# Nanobody replacements against a Bacteroidota response regulator

The nanobody covers a mixed surface on its target, a two-component system response regulator from Bacteroidota. A hydrophobic helix face lies beside a proline-containing loop and a cluster of acidic residues around a lysine.

Target sequence: MKKKLMAIDDEKSIRFILESTFKSDYDIISWDNGLDALNDLQSGNLPDLIICDIEMPQMDGFEFITQVRASGFFDDIPLIMLSGKEDSKDKVRCFETGADDYLLKPFNPKELKARISRRLKSRDMFLERFGN

Starting nanobody: QVQLQESGGGLVQAGGSLRLSCAASGSTSNIVLLGWYRQAPGKLRELVAAIIPNGDTGYADSVKGRFTISRDNAKNTVYLQMNSLKAEDTAVYYCNALLIVDAKYTHYWGQGTQVTVSS

All structures and binding outcomes here are computed predictions, and none comes from an experiment. Numbering is sequential along each chain and follows no antibody scheme. Replacements are always in the binder, and each mutant is built on and compared with the best design so far.

## G58K/Y105R

G58 in CDR2 grazes target F16, I17 and S20. Y105 in CDR3 hydrogen-bonds to target D9 and K105 and packs against D9, E11 and I14. With both positions made cationic, predicted binding is much weaker. No reliable pose emerges, so contacts cannot explain the loss, but adding positive charge near the acidic cluster is apparently not enough.

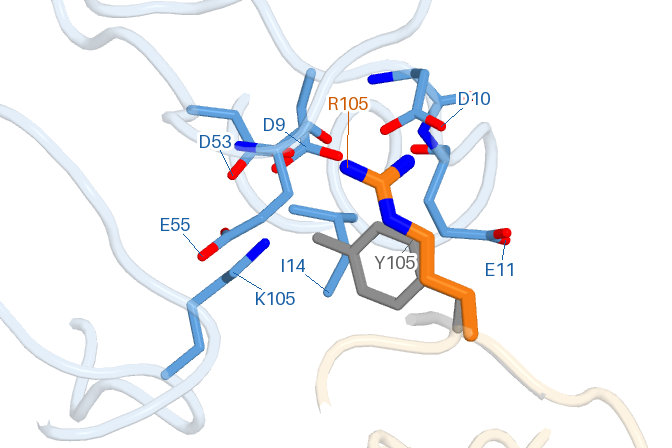
Y105R overlaid on the earlier pose, with the old side chain gray, the new one orange and target residues, including D9, E11 and K105, blue. The close-ups each come from a single predicted structure, whose polar contacts are dashed; the text follows the consensus of the predictions, so the two can differ.

## L98F/Y105D

L98, which rests against target E11 and I14, becomes phenylalanine, while the tyrosine bridging target D9 and K105 becomes aspartate. The pair is predicted to diminish binding sharply. The binder cannot be placed with confidence, leaving crowding at 98 and loss of the tyrosine as possible causes.

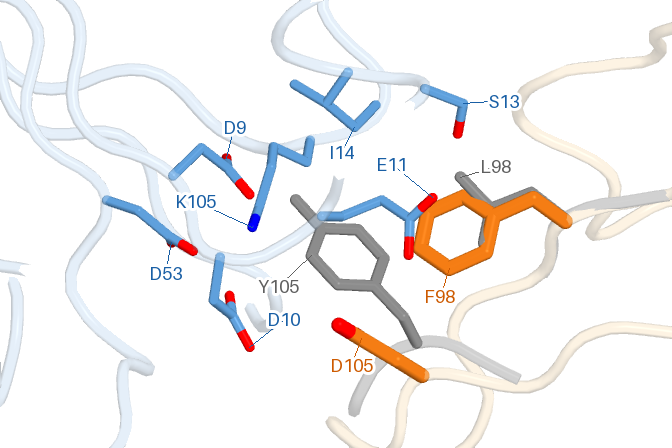
L98F/Y105D overlaid on the earlier pose, near target D9, E11, I14 and K105.

## V32W/Y105W

Tryptophan replaces both V32, a CDR1 residue lying against target P106, and Y105 in the acidic cluster. This mutant is a far poorer predicted binder. W32 still meets P106, and W105 packs against target E11, I14 and K105, but the tyrosine's hydrogen bonds are gone. Binder L98 and A103 also lose target I14 and E55 respectively, suggesting that the added bulk shifts CDR3.

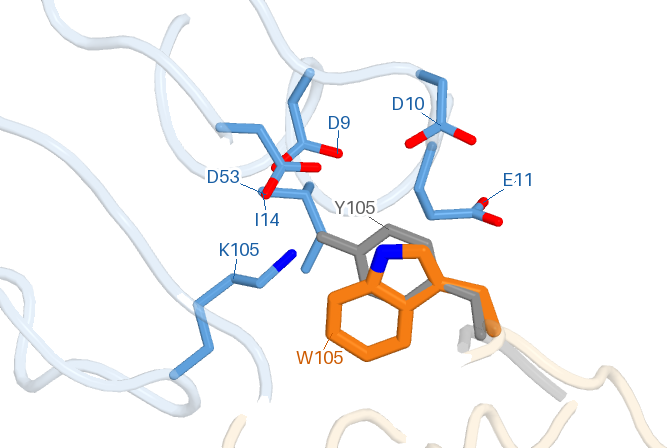
Y105W beside target D9, E11, I14 and K105.

## A50L/I100Q/H107N

In CDR2, A50 sits against target F16 and I17. In CDR3, I100 contacts target G84 and K105, and H107 hydrogen-bonds to target E11. Replacing all three greatly reduces predicted binding. With no dependable pose, the cost cannot be traced to any one site.

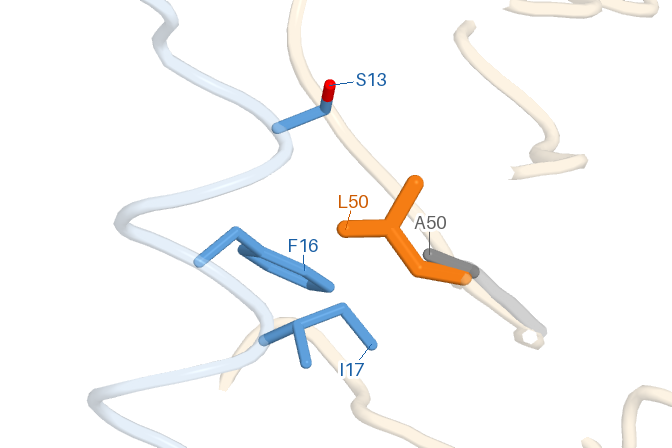
A50L overlaid on the earlier pose, facing target S13, F16 and I17.

## T57P/Y105F

T57, at the fringe of target I17 and S20, becomes proline, and Y105 loses the hydroxyl that bonds to target D9 and K105. Predicted binding is much weaker. F105 packs against target E11, I14 and K105 without hydrogen bonds, and binder D56, L98 and I100 each lose packing. The hydroxyl probably matters, although proline may also distort CDR2.

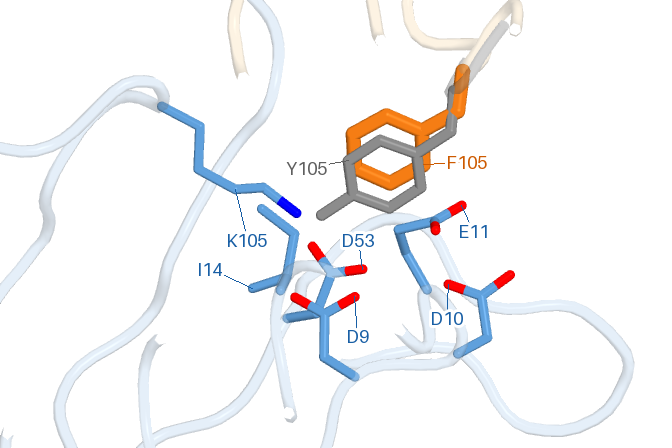
Y105F among target D9, E11, I14 and K105.

## N54L/D56W/H107F

Binder N54 and H107 hydrogen-bond to target N108 and E11 respectively, and D56 leans on target P109. When all three turn hydrophobic, predicted binding is reduced. L54 and F107 keep their partners through packing alone, while W56 hydrogen-bonds to target T21 and contacts P109 and K113. That wider reach seemingly fails to repay the lost polar bonds.

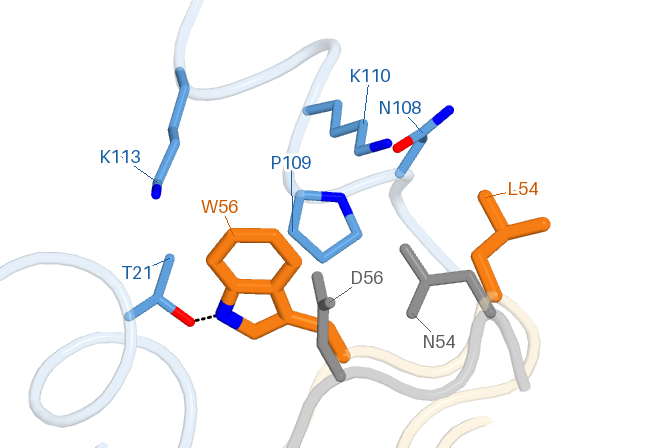
N54L/D56W near target T21, N108, P109 and K113.

## I52T/D56A/Y59E

Within CDR2, I52 packs against target I17 and P109, D56 meets P109, and Y59 skims target F16 and S20. The three replacements improve predicted binding and are carried forward. T52 touches I17 lightly, A56 holds P109, and E59 stays peripheral. Binder N54 gains packing with target N108, while A103 loses target E55. Smaller side chains may let CDR2 settle, but the contacts offer no clear explanation.

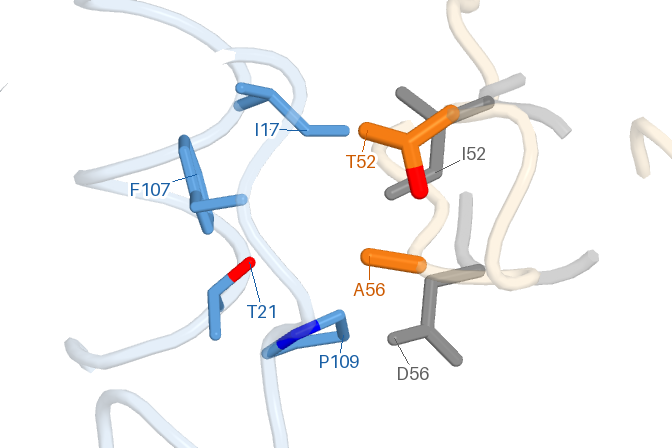
I52T/D56A beside target I17, T21, F107 and P109.

## G58P/Y105D

Proline replaces G58 at the edge of the target helix, and aspartate replaces Y105, the partner of target D9 and K105. Predicted binding falls steeply, and no trustworthy pose results. A stiffened CDR2 backbone, the missing tyrosine or both could be responsible.

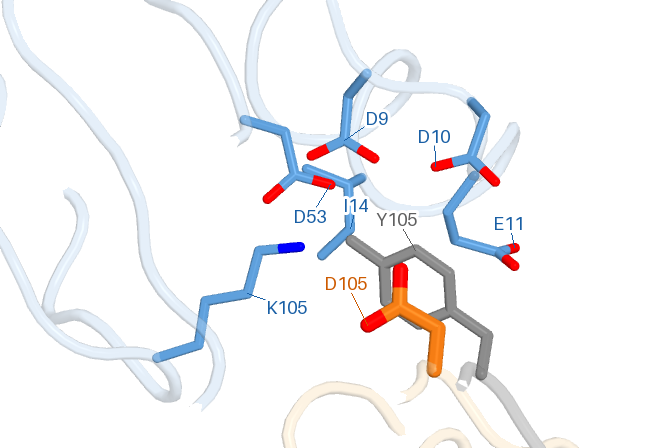
Y105D with target D9, D10, E11 and K105.

## P53S/N54Y

Binder P53 rests on target P106, and N54 on target N108. Serine and tyrosine here are predicted to boost binding, giving a new best design so far. S53 has no lasting contact, but Y54 spreads across target F107, N108 and P109, and binder A103 regains target E55. The broad ring plausibly suits this loop, though removing proline may help position it.

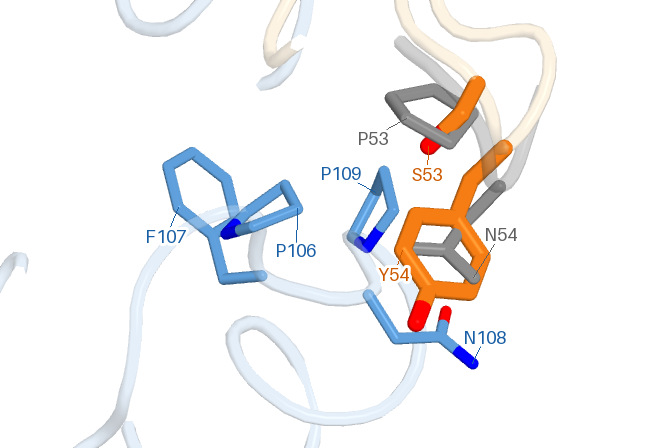
P53S/N54Y along target P106, F107, N108 and P109.

## Y54S/A103G

This mutant trims Y54, which covers target F107 through P109, and A103, which contacts target E55 and K85. It is a poorer predicted binder. S54 only brushes P109, and G103 scarcely reaches target E55, G84 and K85, so lost packing at either site is the likely cost.

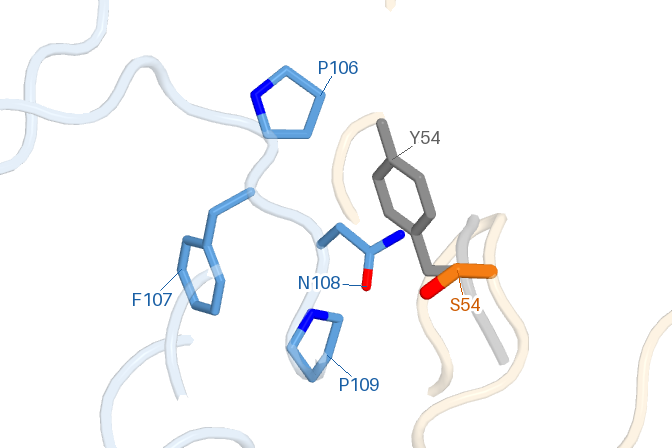
Y54S beside the target loop from P106 to P109.

## Y54S/A103S

Serine again replaces the ring lying on target F107 through P109, and now also the alanine against target E55 and K85. Predicted binding is weaker. Both serines make only faint contact. The repeated loss points toward Y54S, although neither mutant isolates it.

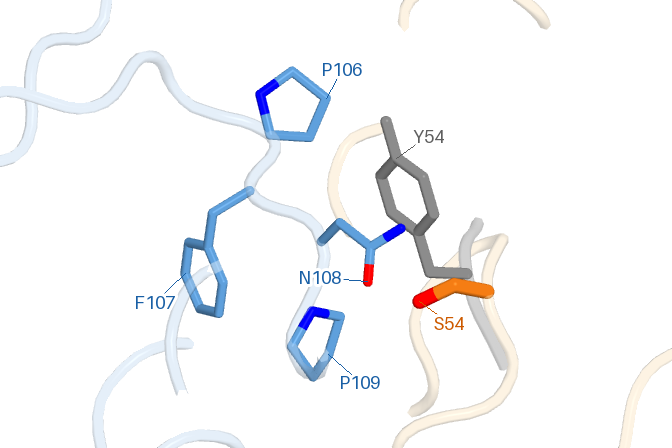
Y54S facing target P106, F107, N108 and P109.

## V32G/L98Y

V32 gives up the side chain that meets target P106, and L98, against target E11 and I14, grows into tyrosine. A large drop in predicted binding follows. G32 hardly reaches P106, and Y98 retains only E11. Binder A50 loses target F16 and I17, and I100 loses target K105. New contacts with target K12, S20 and P106 suggest that the binder shifts at the expense of its central packing.

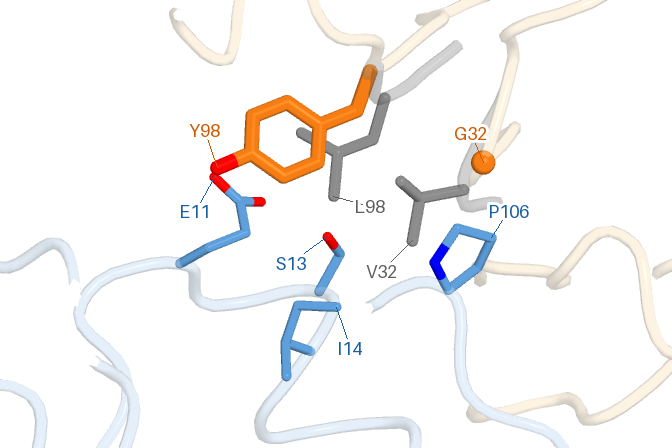
V32G/L98Y near target E11, S13, I14 and P106.

## Y54S/A56D/G58Y

Y54 and A56 both pack against the target loop at P109, while G58 lies lightly on the target helix. Changing them to serine, aspartate and tyrosine strongly diminishes predicted binding. The pose is too uncertain to interpret, but the loss exceeds that of the other Y54S mutants, hinting at an added cost from D56 or Y58.

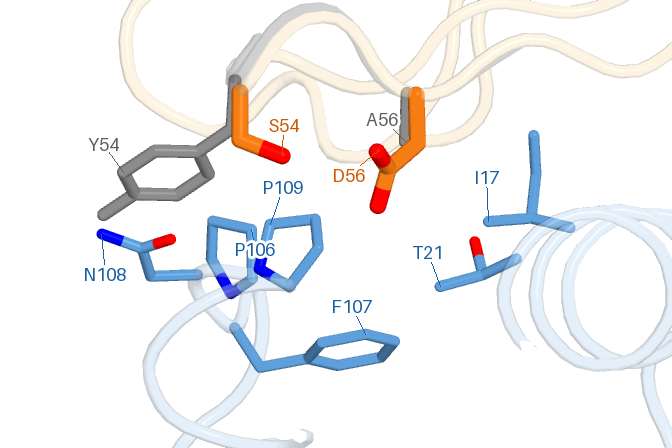
Y54S/A56D overlaid on the earlier pose, near target I17, T21 and P106 through P109.

## I31L/A50L/I100W

I31 has no stable target contact, A50 faces target F16 and I17, and I100 meets target G84 and K105. The triple mutant shows reduced predicted binding. L50 fits and adds target S13, while W100 packs against target E55 and G84 and hydrogen-bonds to the G84 backbone. However, binder A103 loses its packing and Y105 its bond to target D9, so the tryptophan may displace its CDR3 neighbors.

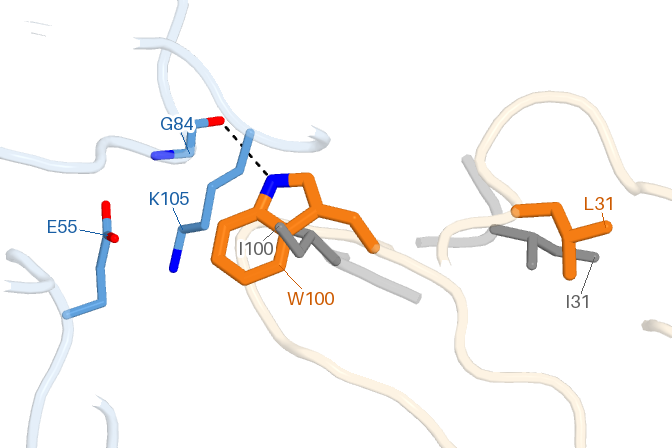
I31L/I100W with target E55, G84 and K105.

## L33Y/T52V/I100S

In the best design so far, L33 packs against target S13, T52 against I17, and I100 against G84 and K105. With these three replaced, predicted binding is far weaker. No convincing pose forms, so crowding at 33 and lost packing at 100 remain guesses.

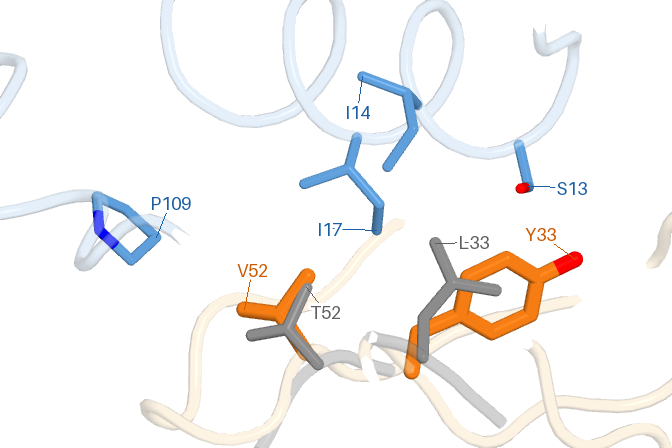
L33Y/T52V overlaid on the earlier pose, beside target S13, I14, I17 and P109.

## Y54Q/T57H/A103N

Y54 covers target F107 through P109, T57 grazes target I17 and S20, and A103 contacts target E55 and K85. These polar replacements leave predicted binding essentially unchanged and are not kept. Q54 packs against target P106 and F107, H57 and N103 touch only lightly, and binder I100 loses target K105. Glutamine, unlike serine, may be long enough to stand in for the ring.

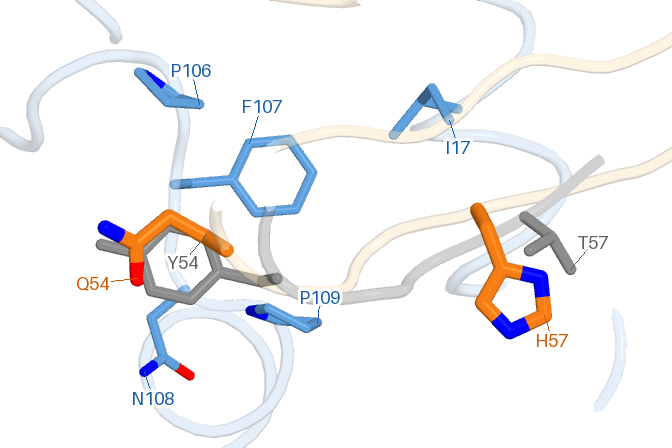
Y54Q/T57H near target I17, P106, F107 and P109.

## V32H/T57I/Y105E

V32 rests on target P106, T57 remains peripheral, and Y105 bonds to target D9 and K105. With histidine, isoleucine and glutamate in their places, predicted binding is about the same, and the mutant is not adopted. E105 forms a salt bridge with K105 despite like charges nearby on target D9, D10, E11 and D53. H32 packs against target I14, K105 and P106, I57 stays marginal, and binder A103 gains a backbone hydrogen bond to target G84. These gains may offset the repulsion and the missing ring.

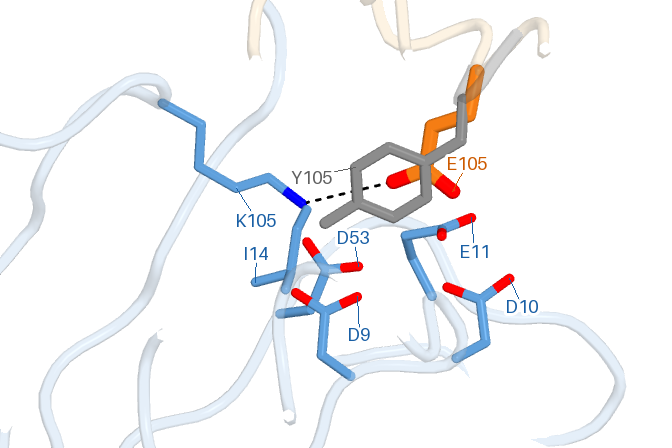
Y105E among target D9, D10, E11, D53 and K105.

## I52T/P53S/N54Y/D56A/Y59E

The best design overall combines I52T/D56A/Y59E with P53S/N54Y, all in CDR2. It is a better predicted binder than the start, and its interface is modelled with moderate confidence.

Final sequence: QVQLQESGGGLVQAGGSLRLSCAASGSTSNIVLLGWYRQAPGKLRELVAAITSYGATGEADSVKGRFTISRDNAKNTVYLQMNSLKAEDTAVYYCNALLIVDAKYTHYWGQGTQVTVSS

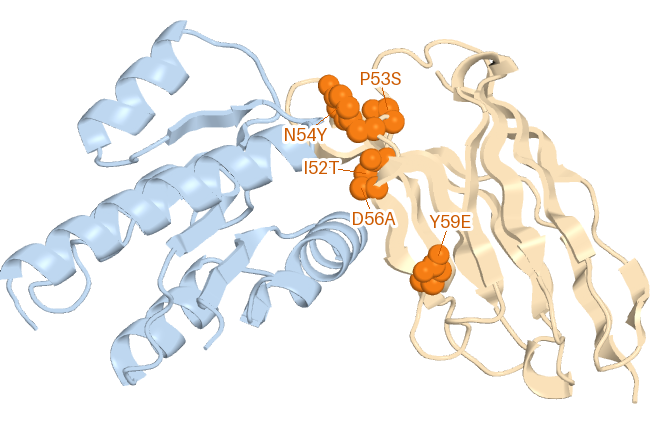
The final complex, with the target pale blue, the binder pale orange and the side chains of I52T/P53S/N54Y/D56A/Y59E as orange spheres.

## What this target wants

Every mutant combines replacements, so preferences at single positions are inferences. At the acidic cluster, the predictions favor binder Y105, which both packs and hydrogen-bonds to target D9 and K105. It is supported by aliphatic L98 and I100, small A103, and H107 bonding to target E11. On the target helix, they favor modest side chains: binder L33, L47, A50 and T52, with glycine at 58. Along target P106 through P109, they favor a side chain at 32 that reaches P106, alanine at 56, and a residue at 54 long enough to lie on the loop, such as tyrosine or perhaps glutamine.

The predictions argue against aromatics at 98, serine at 54, and the tested replacements of A50, G58 and I100. They also disfavor replacing Y105, where only glutamate breaks even, and does so alongside new contacts elsewhere. Extra contacts tend not to pay when they cost existing hydrogen bonds or packing on the helix.